How does a small protein grip a surface where oily side chains lie among negative charges? Covering the former can shut out water to good effect, but covering the latter is costly unless they get a polar partner in return. That is the problem on this face of HyCI, an archaeal hydrogenase 3 maturation endopeptidase.

The target sequence: MERVKIMVLGVGSTIRGDDGAGPEVASELESLSLPGVLAVDASTSPESFVGWVEEHRPEHLIIVDVADMGLRPGEVRRIPKEKIGGEFLSTHSLPLTVLWEMLEEAAGEVVLLGIQPYTTALGSEMSEPVKSAVRRVVELIAEGRWGEVEELS

The starting binder, a helical miniprotein of 75 residues: LTPAEGERRREFMSHAIHAVVDYSRERPDFAEIPEEEAMAELRRRLAALGDAELFERNLGSVRRLLRLMARDLRQ

Structure prediction before any mutation:
Amino acid sequence: MERVKIMVLGVGSTIRGDDGAGPEVASELESLSLPGVLAVDASTSPESFVGWVEEHRPEHLIIVDVADMGLRPGEVRRIPKEKIGGEFLSTHSLPLTVLWEMLEEAAGEVVLLGIQPYTTALGSEMSEPVKSAVRRVVELIAEGRWGEVEELS
Amino acid sequence: LTPAEGERRREFMSHAIHAVVDYSRERPDFAEIPEEEAMAELRRRLAALGDAELFERNLGSVRRLLRLMARDLRQ
Repeated sequence: MERVKIMVLGVGSTIRGDDGAGPEVASELESLSLPGVLAVDASTSPESFVGWVEEHRPEHLIIVDVADMGLRPGEVRRIPKEKIGGEFLSTHSLPLTVLWEMLEEAAGEVVLLGIQPYTTALGSEMSEPVKSAVRRVVELIAEGRWGEVEELS
Repeated sequence: LTPAEGERRREFMSHAIHAVVDYSRERPDFAEIPEEEAMAELRRRLAALGDAELFERNLGSVRRLLRLMARDLRQ
């Protein structure tokens, strides 16, 4: 069994425009078949993947989500733990602080990357700024450079 | 874990999370329920879903989830 160093959860809905950015990042990373990287489309239910994270116990868990940060469309930020529960990690059942702490127990490091959307309207297409952000995030993760992403203030 | 075992554990964790959330919504006093009572109720609910063996093999994870939920509700 190959040891997973980096696990990626792409959060969002592919039928809601830019909200498909997380899943698209995961899909593109999966297609690259990078050694030690496991990327998963978590859809809108990241809590369903706690067991998978516990199974693999990655050194780094990267969660990619879309949320309104008040920025220009396509901007990307690393989200500090203190800001979780507002616009990030949408879950309707499990409180976000509980989810985060379970993930921290299972992984060496938990990183949340937020992408600013242009639109998440049902049936809309992903916007060009967000498509560009997806490509940039895929490159950052593939190269181990998520630490270079500006932290959300 | 094998791929099949991993899938079953992932399913179990999803079932456990939903069970704890449902239980917490049914009991306004959830945060005050003695841990052993809450674990016994979760055992019963998860056994009803066919997860009795996985519950016993994953007691630590379920107990941690319970403690975190109770703490969150007290805040």

All structures and binding changes here come from computation, and none has been measured. Each round makes one replacement in the template, the best design so far. The starting binder has no reliable modelled position on the target, so its contacts are unknown.

What does M13F do in the binder's first helix? Predicted affinity stays about level, and the template is unchanged. F13 settles against the target's V50, G51 and E54, but that alone brings no clear gain.

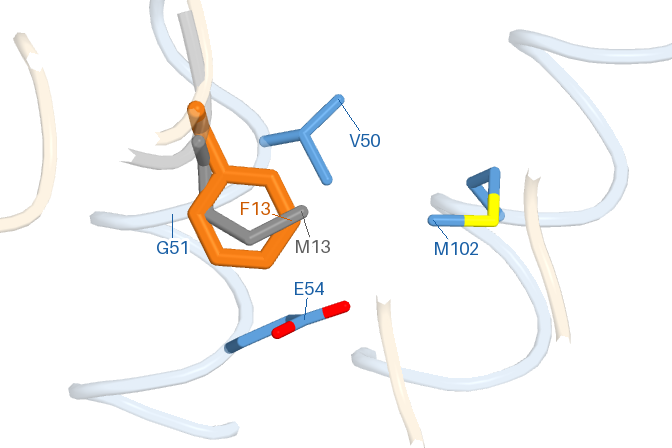
M13F beside target V50, G51, E54 and M102, with the old side chain gray, the new one orange and target residues blue. Throughout, dashed lines are the polar contacts of just the one model drawn; the text counts only contacts that most of the models share.

How about G6R, which gives a glycine in the same helix a long, positive side chain? It scores about the same as the template and is not kept, although R6 forms a salt bridge with the target's E55.

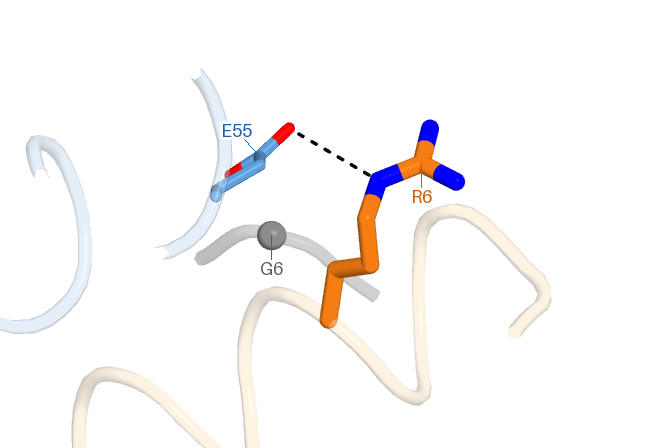
G6R with target E55.

What happens in the third helix with M69Y? The replacement is predicted to weaken binding. The binder still has no dependable placement, so no contacts explain why.

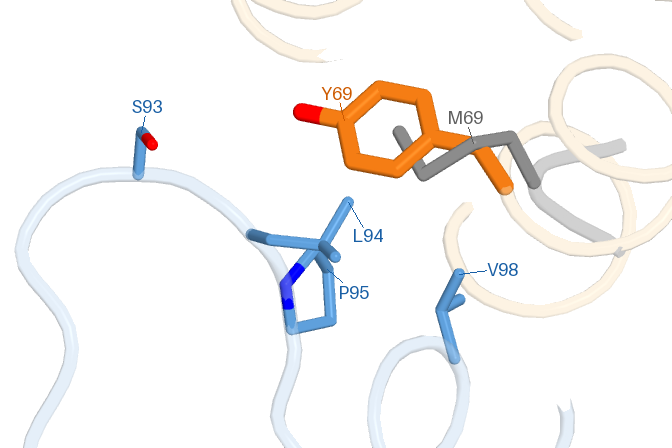
M69Y with target S93, L94, P95 and V98.

How does R64Q, which removes a positive charge from that helix, compare? Predicted affinity falls, and the docking stays uncertain. An acidic surface may prefer the arginine.

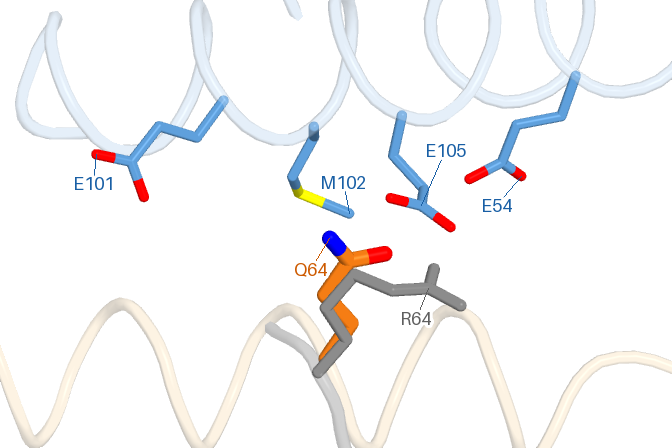
R64Q with target E54, E101, M102 and E105.

And reversing the charge, with R64E? This also scores below the template, with no settled position. Both results fit a preference for positive charge here, without proving it.

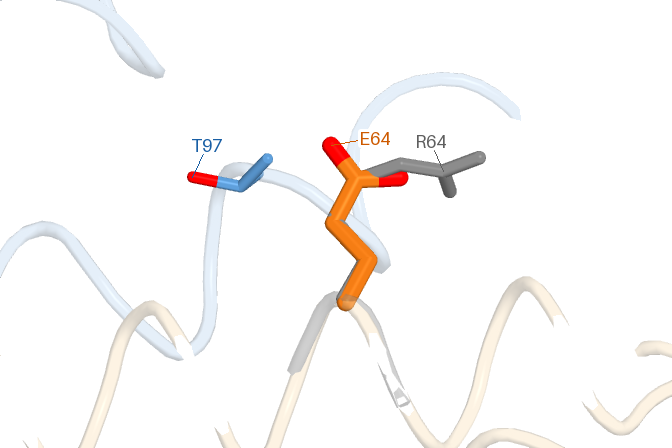
R64E near target T97, with the old binder overlaid on the new pose.

What comes of D72L, exchanging an acid for a hydrophobic side chain? The variant is predicted to bind more weakly. Its placement is too doubtful to suggest a cause.

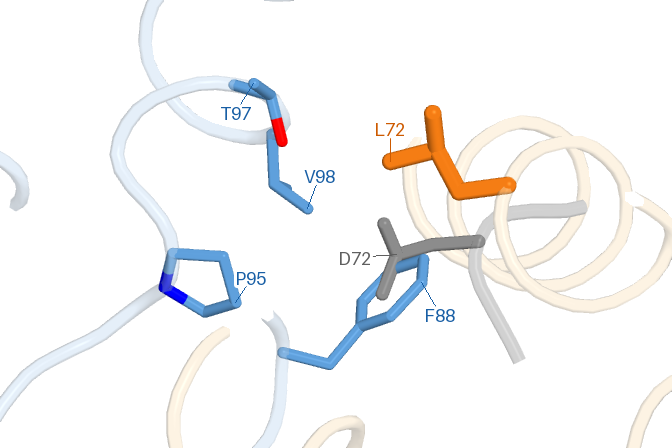
D72L with target F88, P95, T97 and V98.

What about the opposite kind of exchange, I17R in the first helix? Predicted affinity drops. Losing a hydrophobic side chain may matter, but there is no trustworthy interface to check.

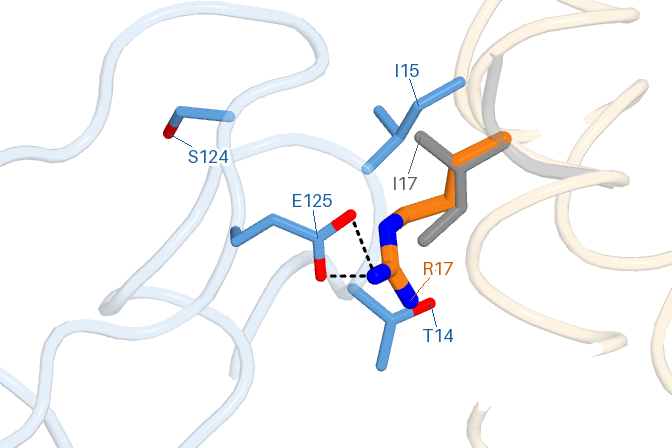
I17R near target T14, I15, S124 and E125, with the old binder overlaid on the new pose.

How does M69F, an aromatic ring without tyrosine's hydroxyl, fare? It scores below the template and leaves the docking unresolved. Neither ring matches methionine, perhaps because this position needs flexibility.

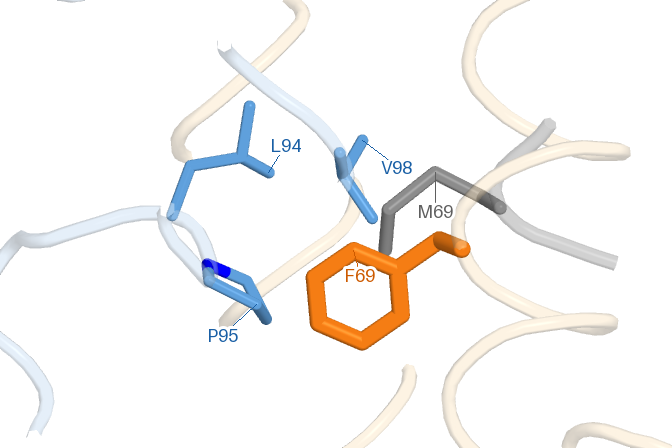
M69F with target L94, P95 and V98.

What follows from S61W, putting a large ring system in place of a serine in the third helix? Predicted affinity rises sharply, and this becomes the template. The binder now has a well-defined position, with W61 hydrogen-bonding to the target's E54 and resting on M102. Tryptophan probably suits this mixed spot because it offers both a broad nonpolar face and an NH donor.

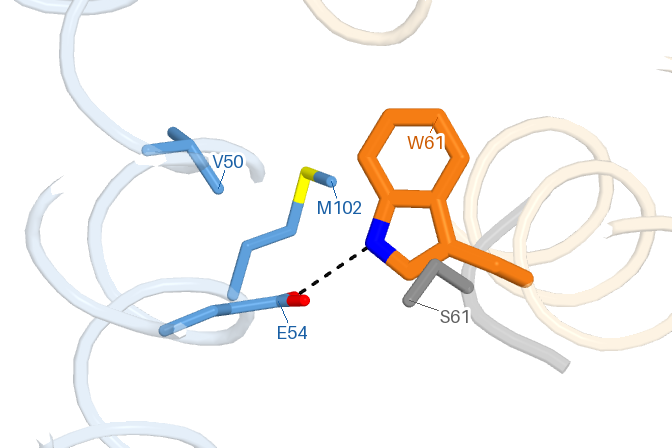
S61W with target V50, E54 and M102.

What does M13F do now that W61 is present and M13 lies against the target's V50, G51 and E54? It is predicted to strengthen binding and joins the template. F13 covers G51 and E54, while the binder's R64 and L68 gain contact with M102. Salt bridges from R9 to E54 and from R64 to E101 and E105 disappear, so better packing seems to outweigh them. Glycine leaves room for a flat ring, an advantage that may count only once W61 anchors the binder.

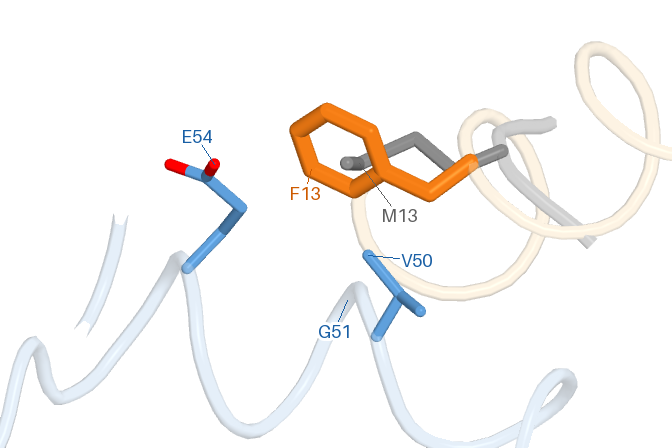
M13F with target V50, G51 and E54.

The binder's R9 now only grazes the target's E54 and E55, so what does R9W do? Predicted affinity falls steeply. W9 leans on E55, and R64 regains its salt bridge to E105, yet neither compensates. A positive charge near these acids may help even without close contact.

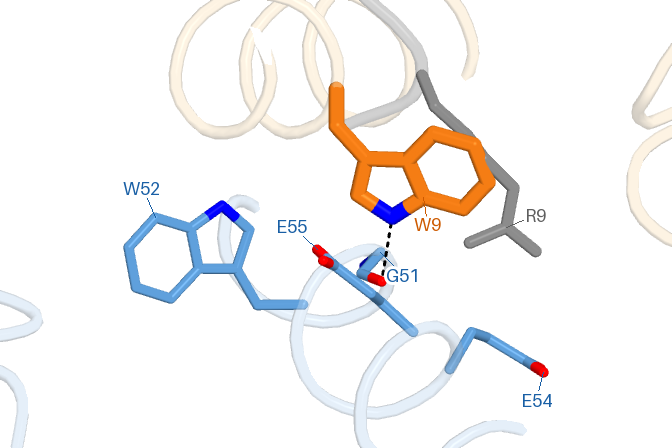
R9W with target G51, W52, E54 and E55.

What if W61N replaces the tryptophan that touches the target's M102 and hydrogen-bonds to E54? The variant scores far below the template and loses its defined position. Asparagine, like the original serine, can donate a hydrogen bond, so tryptophan's reach and surface area are probably what matter.

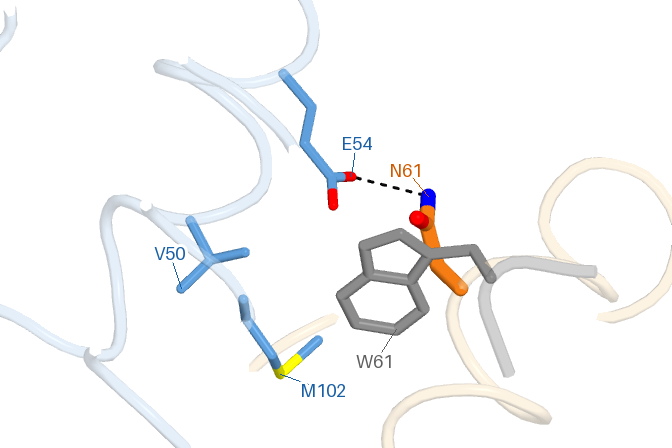
W61N with target V50, E54 and M102.

How does L65M affect a binder position that rests on the target's M102? It is predicted to weaken binding greatly. M65 still touches M102, while R64 trades its contact there for a salt bridge with E105. Leucine's branched shape may support the local packing better, though these shifts hardly explain so large a loss.

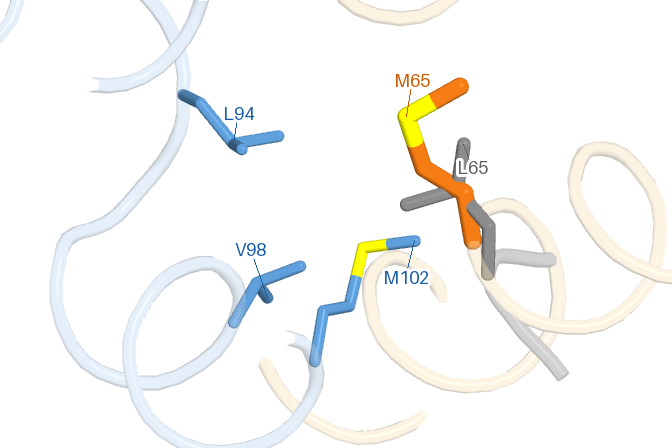
L65M with target L94, V98 and M102.

What does G6R do in the current template, where G6 makes no lasting contact with the target? This time predicted affinity rises, and the replacement is carried forward. R6 only brushes the target's M1 and E55, but the binder's R10 now lies against E55. Extra positive charge near the acids, or a steadier helix without glycine, could be responsible.

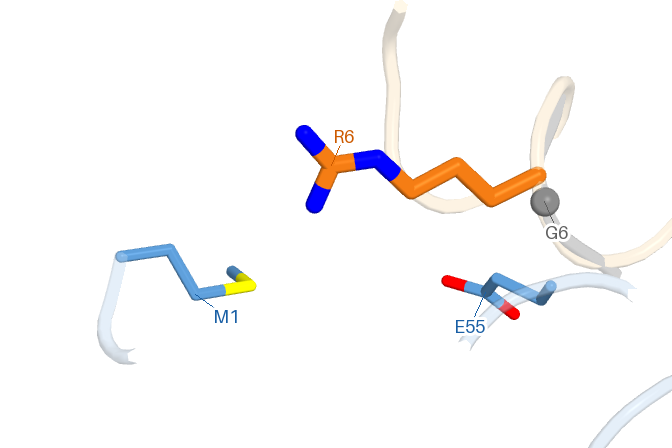
G6R with target M1 and E55.

The binder's D72 sits against the target's P95 and V98 and hydrogen-bonds to T97, so how does D72V compare? It is predicted to bind much more weakly. V72 keeps the packing but cannot make the hydrogen bond. The first helix is affected too: I17 reaches E47, while R10 leaves G51 and E55, and F13 leaves E54. Together with the earlier leucine result, this suggests that a polar group here helps align the binder.

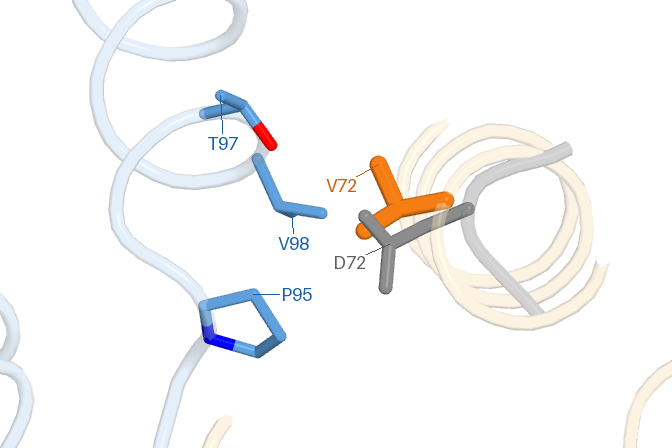
D72V with target P95, T97 and V98.

What happens when S14R lengthens a binder side chain that only just reaches the target's S48? Predicted affinity falls. R14 makes fuller contact with S48, but R10 no longer packs against E55. The long side chain may disturb its neighbour, and it gains no salt bridge in exchange.

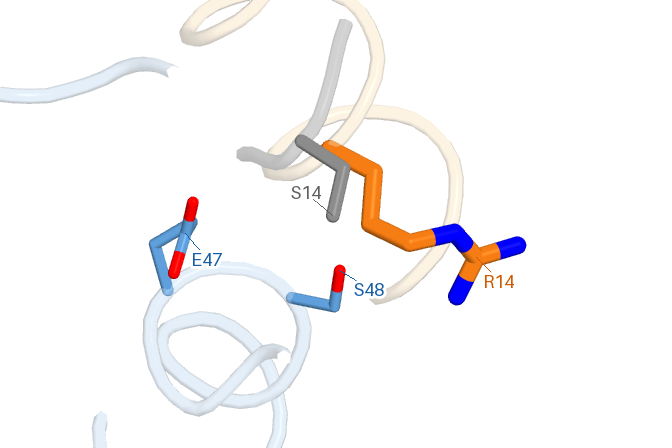
S14R with target E47 and S48.

What does F13L make of the ring's place over the target's G51 and E54? It scores well below the template, a large loss. L13 scarcely reaches either residue, the binder's I17 moves from V50 to E47, and R64 and L68 lose M102. The salt bridge between R9 and E54 returns. Leucine, like methionine, apparently cannot stand in for the flat ring that helps seat both helices.

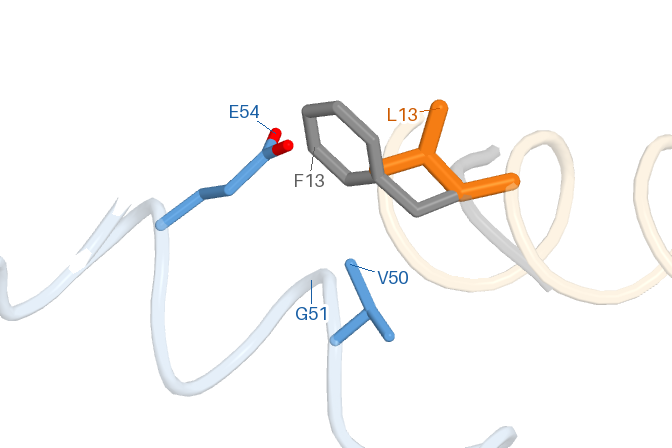
F13L with target V50, G51 and E54.

And S14P, which puts proline where serine lightly touches the target's S48? The variant is predicted to bind more tightly and becomes the template. P14 packs against S48, F13 gains V50, and R64 hydrogen-bonds to the backbone of E101. Arginine also reached S48, so that contact alone is no explanation. Proline often disrupts helices, but here its compact ring or a small backbone adjustment may improve the fit.

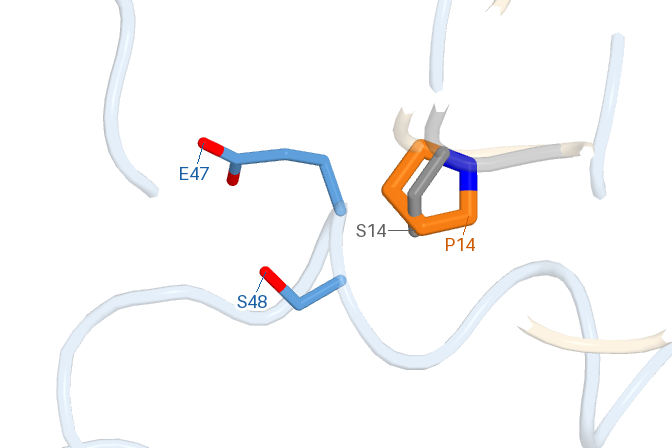
S14P with target E47 and S48.

The best design overall carries G6R, M13F, S14P and S61W. It scores far above the starting binder and has a confidently modelled interface.

Its sequence: LTPAERERRREFFPHAIHAVVDYSRERPDFAEIPEEEAMAELRRRLAALGDAELFERNLGWVRRLLRLMARDLRQ

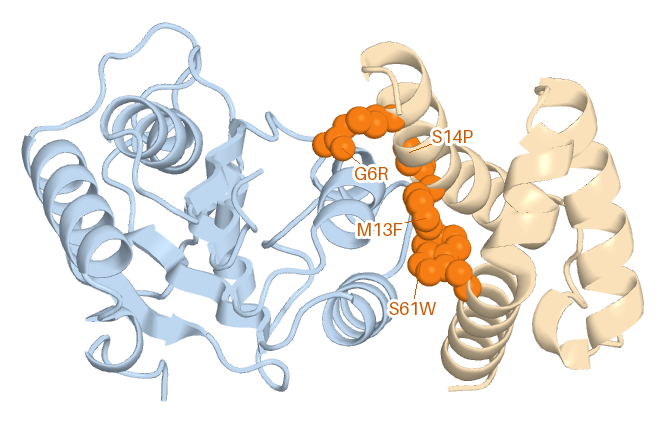
The whole final complex, with the target pale blue, the binder pale orange and the side chains that differ from the start as orange spheres.

So what does HyCI want? The predictions favor aromatic anchors on the binder's first and third helices: tryptophan at 61, spanning the target's E54 and M102, and phenylalanine at 13, over V50, G51 and E54. Around them, the binder's L65 and L68 meet M102, while I17, V21 and M69 cover the nonpolar stretch formed by V50, L94, P95 and V98. Leucine is preferred to methionine at 65, and compact proline to serine or arginine at 14, beside the target's S48.

At the edges, the predictions favor positive charge. The binder's R10, R64 and R71 pair with the target's E55, E105 and E101, respectively, although R10 and R71 were never varied. Arginine is also favored at 6 and 9 despite little direct contact. Aspartate is preferred at 72, even though its hydrogen bond to T97 is not evident in the final model.

The changes to avoid, by these predictions, are small polar residues at 61, leucine at 13, tryptophan at 9 and hydrophobic replacements at 72. With less certainty, since they were tried before the binder had a defined position, the same goes for rings at 69, arginine at 17 and loss of the positive charge at 64. In these models, an extra salt bridge does not make up for poorer packing at the centre of the interface.